Student: A lone tyrosine stands out at this site, the only aromatic side chain on a largely helical surface. The target is a FlgN family protein from Rubinisphaera: METTMQNAELPLGELCKRLQQKFEYARLVDGFSAQQQTFVDGGDYDGLVRLLGQKQAAVEQLQAASLATPPLLDQWKRNRDQLPQVLRDQCERWLAATEKFLADTKQRDEQCTQEMQLRRDETQSQLAAISAAINTQDAYADPVESRHFDMNR

The starting minibinder is: MSEAFELFKELAENGGEMTPEERREIEKAIKEEAEKFLSLLEYILARLRYQDYVIDFALNETPSEEERAQIKRAKKEKLIEMEKYLRRKR

Predicted structure:
């Protein structure tokens, strides 16, 4: 069956392989997501940076496996009845597991991002306070220089 | 890091036994450390946001023009924050 020359759709065998690949990368990403939460919760930022690098590779493979025109789920729905039941059931299991892994990952990762945003905002506020304190002390120690900075330079 | 900022704040308000020059140097060092930490947090956030968008795309499989543009923007922001962080760490 030669569909690649006149059609963007995947042959059925390649569609099933792609669904399996997406499942495998979704599972790997979910594992990294659990580790990410542990590093965030513990404030281990060196570990977090290393993990995010490892996770990024898996996330980009997940993206590549997910890209299809038409979308993989549309291709599956149109063509699934052409498969023997054993293989069709296996692909349905991969699809269901992938959805669960990605949903769990999405919820966990968005919580991590929200927490990191809060820590970033707190740090920015503390930096502003430290900077204000330094500027106040410099103004008292050298009023003439403080006036020069205020006056155009 | 947060506790270091609070301790510095208390010392500054209560006036420790330091010369004005020593206090100024300690305050500048603490400010520089806070700037490095903020840069690290910005870098981590940029990576998290990029990965969050890709995961959402994989879950929904709805590659609208806007979603593709969001992923592209997030990838660009990640690269920008990586460059800033690496310059700061140097």
């Amino acid at each position: 069956m030669e569909t690649t020359m006149q059609n963007a759709e995947l042959p059925l065998g390649e569609l099933c392989k792609r669904l399996q690949q997406k499942f495998e990368y979704a599972r790997l990403v979910d594992g990294f997501s659990a580790q990410q939460q542990t590093f965030v919760d513990g404030g281990d930022y060196d570990g977090l940076v290393r993990l995010l690098g490892q996770k990024q590779a898996a996330v980009e493979q997940l993206q590549a496996a997910s890209l299809a025109t038409p979308p993989l789920l549309d291709q599956w729905k149109r063509n699934r009845d052409q498969l023997p039941q054993v293989l069709r059931d296996q692909c349905e299991r991969w699809l269901a597991a992938t959805e669960k892994f990605l949903a769990d990952t999405k919820q966990r990762d968005e919580q991590c991002t929200q927490e990191m945003q809060l820590r970033r905002d707190e740090t920015q506020s503390q930096l502003a306070a430290i900077s204000a304190a330094i500027n106040t002390q410099d103004a008292y120690a050298d009023p003439v220089e403080s006036r020069h900075f205020d006056m155009n330079r | 890091m947060s506790e270091a900022f609070e301790l510095f704040k208390e010392l500054a308000e209560n006036g420790g036994e330091m010369t004005p020059e020593e206090r100024r140097e300690i305050e500048k060092a603490i400010k520089e450390e806070a700037e490095k930490f903020l840069s690290l947090l910005e870098y981590i956030l940029a990576r998290l946001r990029y990965q969050d968008y890709v995961i959402d795309f994989a879950l929904n499989e709805t590659p609208s023009e806007e979603e593709r543009a969001q992923i592209k923007r997030a990838k660009k922001e990640k690269l920008i924050e990586m460059e800033k962080y690496l310059r700061r760490k140097r």

How do they meet?

Tutor: The binder's second helix lies along the target, with its Phe37, Leu40, Leu41 and Ile44 around that tyrosine, Tyr45. Every structure and binding effect here is a prediction, and nothing is measured. Each mutant changes the binder and is compared with the parent, the best design so far.

Student: Is binding enhanced by R49E, I55V and L59R?

Tutor: No, predicted binding is essentially unaltered. Arg59 gains a salt bridge to target Glu99, but Glu49 loses arginine's hydrogen bond to target Gln117. The smaller Val55 trades target Val29, Thr105 and Lys106 for Leu102. Gains and losses may cancel.

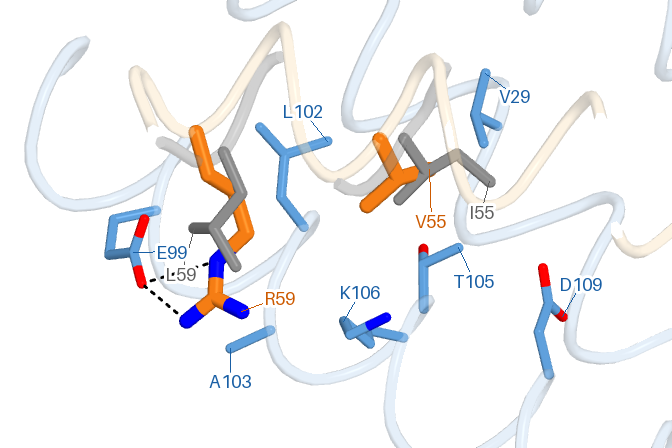
I55V and L59R near target Glu99, Leu102 and Lys106, with old side chains gray, new ones orange and target residues blue. Only one of the repeated predictions is pictured each time, with dashes for its possible hydrogen bonds; a bond that most other predictions lack is treated as absent in the text.

Student: Should F8Y and M82R go into affinity maturation?

Tutor: Yes, they are predicted to boost binding, and this mutant becomes the parent. Tyr8 rests against target Ile130, whereas Phe8 had no lasting contact. Position 82 stays off the target with either side chain. The ring's new packing may help, but the two changes are never separated.

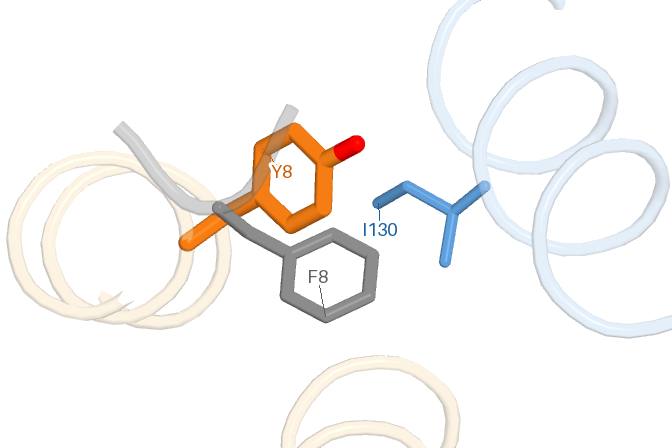
F8Y beside target Ile130.

Student: I'm tempted to drop R24K, D52E and P63E. Would I miss a better binder?

Tutor: No, it should bind about the same. Lys24 loses arginine's salt bridge to target Asp138. Glu52 keeps the hydrogen bond to target Thr113 but lies against the similarly charged Asp109 and Glu110. Glu63 only grazes target Leu67.

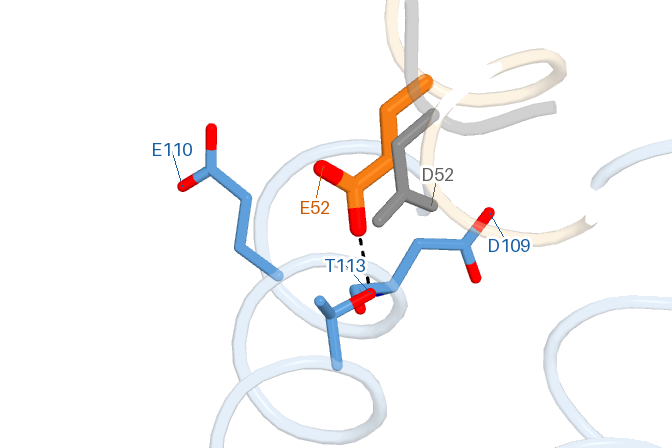
D52E with target Asp109, Glu110 and Thr113.

Student: Does the mutant with R24L, I55H and E61A enhance binding?

Tutor: No, modelled binding is unaltered. Leu24 swaps the salt bridge for packing on target Ile134 and Gln137. His55 exchanges target Val29 and Val59 for Leu102. Ala61 gives up a hydrogen bond to target Leu73's backbone and meets Pro71.

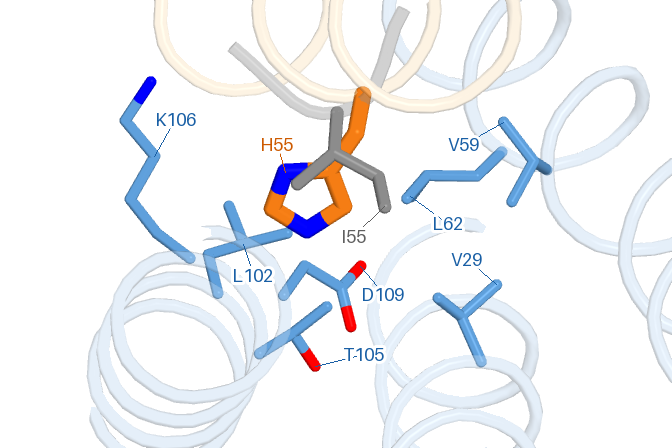
I55H among target Val29, Val59, Leu102 and Thr105.

Student: Do F5Y and L41I gain or lose affinity?

Tutor: Neither, as predicted affinity is conserved. Tyr5 keeps target Gln126 but leaves Ile130. Ile41, branched nearer its backbone than leucine, shifts from target Tyr45 and Thr123 to Met116, keeping Arg119 and Arg120.

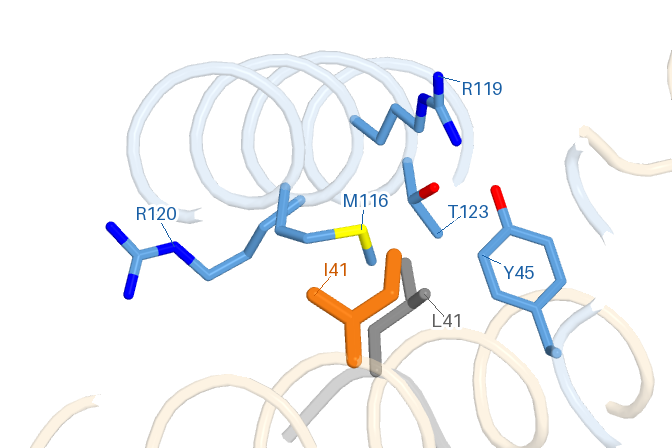
L41I among target Tyr45, Met116, Arg119 and Arg120.

Student: Would L48M, I55V and L59K bind weaker or stronger?

Tutor: Probably neither, as the models come out roughly equal. Flexible Met48 keeps target Leu52 and Met116, trading Gln36 for Cys112 and Thr113. Val55 loses target Val29 and Lys106, while Lys59 lays its long chain across target Leu102, Ala103 and Lys106.

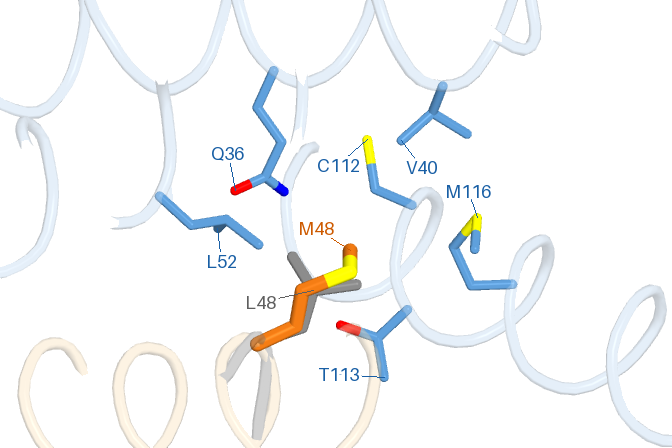
L48M near target Leu52, Cys112 and Met116.

Student: Is binding enhanced by Q51V, I55M and E61V?

Tutor: No, predicted binding is diminished, so the parent stays. Val51 cannot make glutamine's hydrogen bonds to target Lys55 and the Leu52 backbone. Met55 trades target Lys106 for Leu102, and Val61 loses the bond to target Leu73. Binder Ala58 also loses its backbone bond to target Lys22. The combined polar losses may be responsible, but no single change can be blamed.

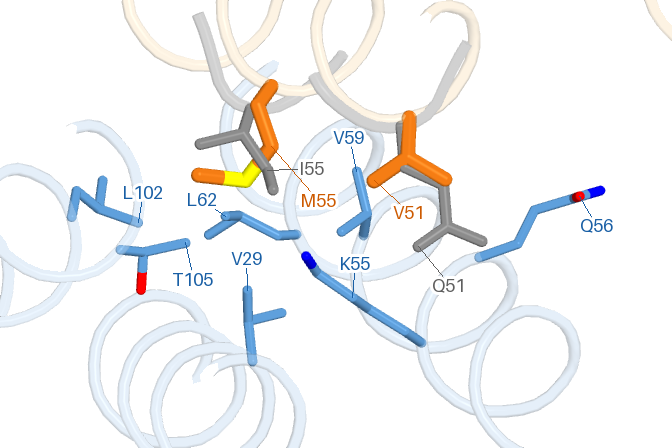
Q51V and I55M near target Lys55, Gln56, Val59 and Leu102.

Student: Should F5S, Y8I and Q51H go forward?

Tutor: They are optional, since computed binding seems unaffected. Ser5 and Ile8 both leave target Ile130, which binder Glu27 and Ile30 now cover. His51 replaces glutamine's hydrogen bonds with one to target Gln56 and packs against Leu52, Lys55 and Val59.

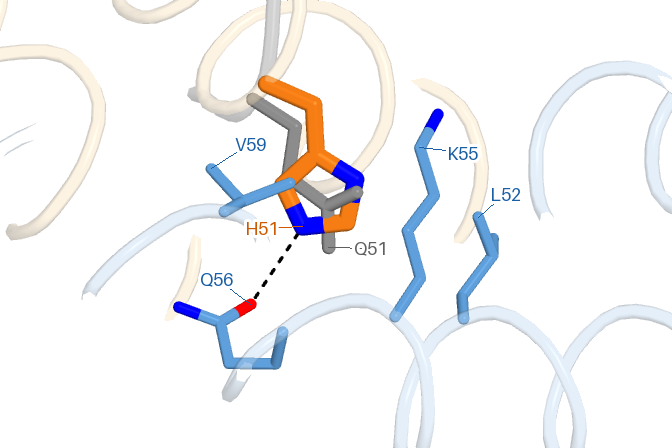
Q51H with target Leu52, Lys55, Gln56 and Val59.

Student: Would dropping L41I, Q51F and K78M mean missing a better binder?

Tutor: Yes, this mutant is predicted to bind better and becomes the parent. Phe51 gives up hydrogen bonds but spreads over target Leu52, Lys55, Gln56 and Val59. Ile41 again shifts toward target Met116, and Met78 loses lysine's hydrogen bond to target Gln56. A broad ring plausibly suits those exposed carbon chains, though its effect is not isolated.

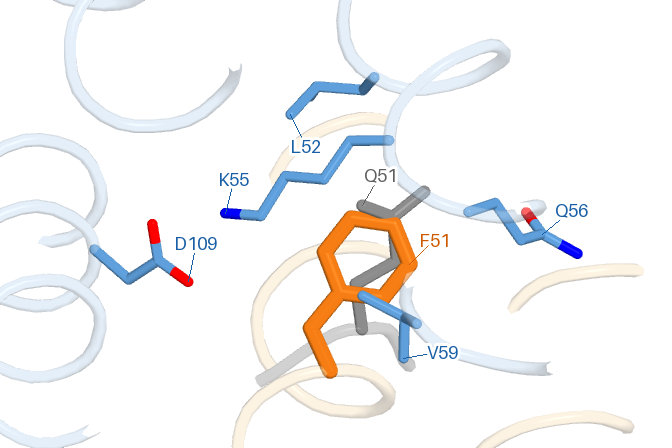
Q51F against target Leu52, Lys55, Gln56 and Val59.

Student: Do E42Q, R47A and F51Q enhance binding?

Tutor: No, predicted binding is unaltered. Gln42 touches target Arg120 without the salt bridge, and Ala47 loses hydrogen bonds to target Gln56 and the Val49 backbone. Gln51 regains its original bonds, which may compensate. That cautions against crediting phenylalanine alone for the earlier gain.

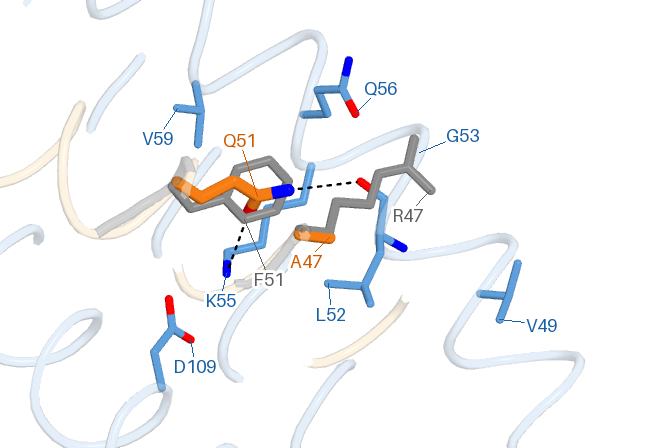
F51Q and R47A near target Val49, Leu52, Lys55 and Gln56.

Student: Do M1L and L40Q gain or lose affinity?

Tutor: Neither, with modelled affinity conserved. Position 1 only brushes the target either way. Gln40 keeps leucine's contact with target Tyr45 and adds a hydrogen bond to Asp46, while binder Tyr85 loses its own bond to that aspartate.

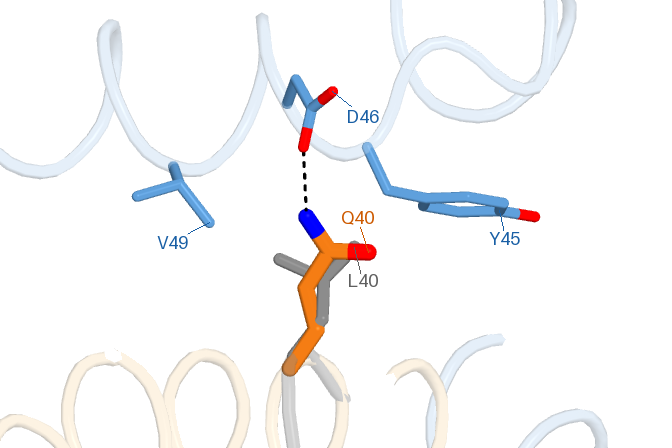
L40Q beside target Tyr45 and Asp46.

Student: Would D52I and R68M bind weaker or stronger?

Tutor: They are expected to be roughly equal to the parent. Ile52 gives up aspartate's salt bridge to target Lys106 and leans on Asp109 and Glu110. Removing a negative charge near those acids may offset the loss. Met68 merely skims target Gln63.

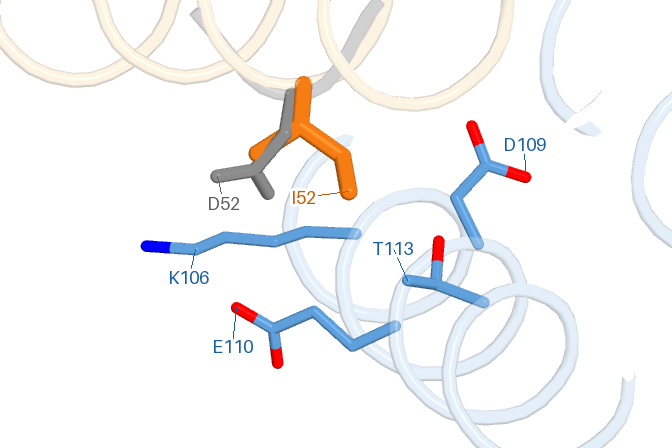
D52I among target Lys106, Asp109 and Glu110.

Student: Is binding enhanced by D52I with I55V?

Tutor: No, it is essentially unaltered in the prediction. Ile52 makes the same trade, and the shorter Val55 keeps target Leu102 while losing Thr105 and Lys106. Binder Asp56 now packs against that lysine, perhaps making up some of the difference.

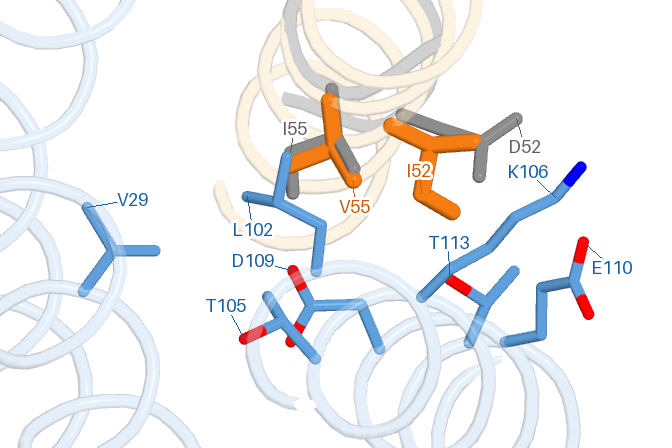
D52I and I55V near target Leu102, Lys106 and Asp109.

Student: Should L11I, E35Q and A58V go into maturation?

Tutor: They are optional, as predicted binding seems unaffected. Position 11 stays off the target, and Gln35 loses touch with target Leu127. The bulkier Val58 keeps target Leu62 and adds Ser66 and Leu102, but loses the backbone bond to Lys22.

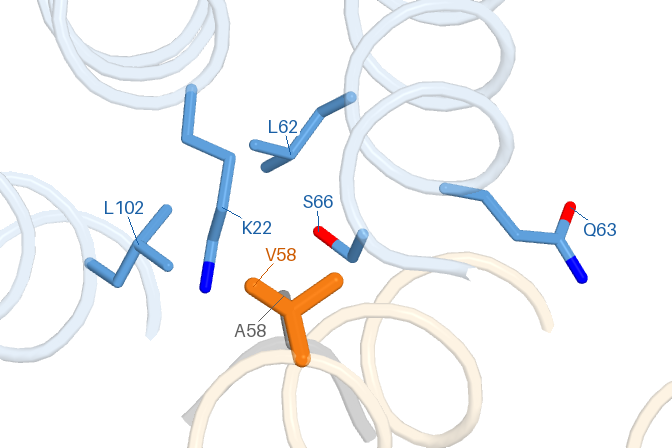
A58V among target Lys22, Leu62, Ser66 and Leu102.

Student: If I drop M1L with I55V, do I miss a better binder?

Tutor: No, it is expected to bind about the same. Leu1 remains peripheral, and Val55 loses target Thr105 but keeps Leu102 and Lys106. Isoleucine's extra carbon appears dispensable.

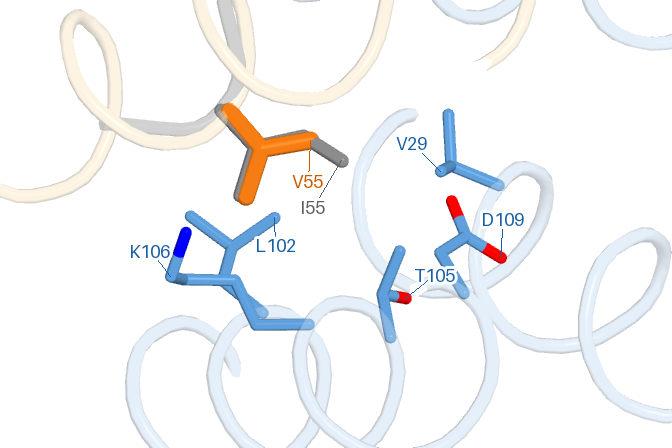
I55V near target Leu102, Thr105 and Lys106.

Student: Do F51Y and E61D enhance binding?

Tutor: No, computed binding is unaltered. Tyr51 keeps the ring's packing and adds hydrogen bonds to the target backbone at Leu52 and Gln56. The shorter Asp61 still bonds to the target backbone at Leu72 and Leu73 but loses the salt bridge to Lys22.

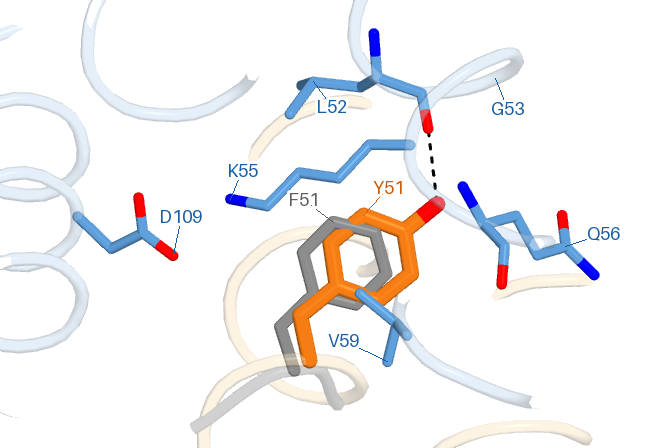
F51Y with target Leu52, Lys55, Gln56 and Val59.

Student: Do R24K and L59F gain or lose affinity?

Tutor: Neither, as predicted affinity holds steady. Lys24 forms a salt bridge to target Asp138, which this parent's arginine only grazes. Phe59 extends leucine's coverage of target Glu99 and Leu102 to Ala103 and Lys106. The contacts do not explain why this brings no gain.

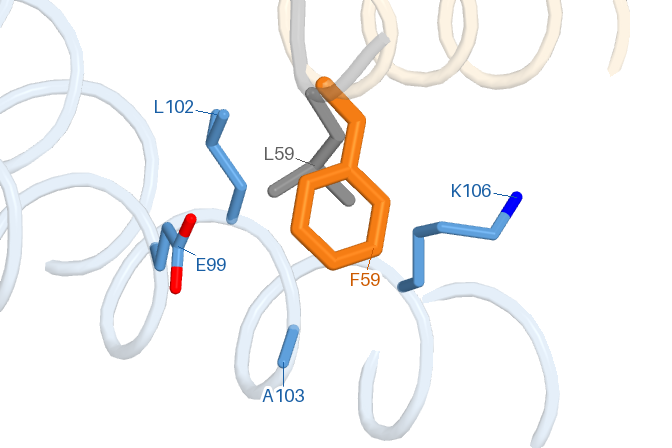
L59F against target Glu99, Leu102, Ala103 and Lys106.

Student: Which design comes out best?

Tutor: The one carrying F8Y, L41I, Q51F, K78M and M82R. It is predicted to bind better than the start, with a confidently modelled interface: MSEAFELYKELAENGGEMTPEERREIEKAIKEEAEKFLSLIEYILARLRYFDYVIDFALNETPSEEERAQIKRAKKEMLIEREKYLRRKR

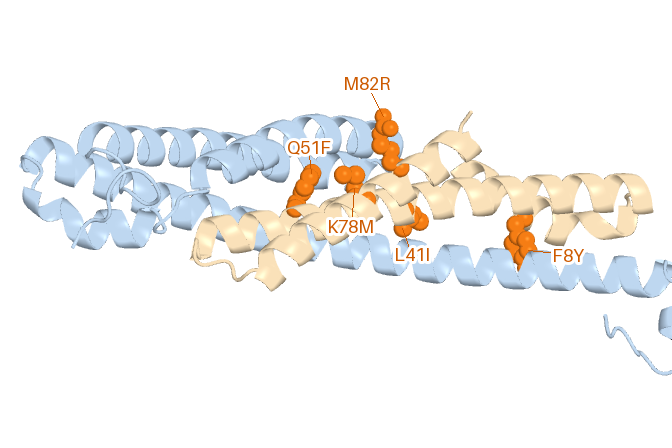
The whole final complex, with the target pale blue, the binder pale orange and side chains that differ from the start as orange spheres.

Student: What does this target want from a binder?

Tutor: The predictions favor a long helix with a hydrophobic face. Binder Phe37 covers target Tyr45, while aliphatic residues at binder positions 41, 44, 45 and 48 cover the stretch around target Leu52, Met116 and Arg120. Binder Val54, Ile55 and Phe57 continue the stripe, and Tyr8 meets target Ile130. Several of these are never varied, so their importance is inferred from contacts.

At binder position 51, the best design has phenylalanine, though tyrosine, histidine and glutamine also appear workable, suggesting a need for either a ring or hydrogen bonding. Positions 52, 55 and 59 tolerate variety. Binder acids at 42, 56 and 61 complement target Arg120, Lys106 and Lys22, although an added salt bridge does not reliably improve predicted binding. The combination to avoid is Val51, Met55 and Val61, which sheds hydrogen bonds at neighboring parts of the site.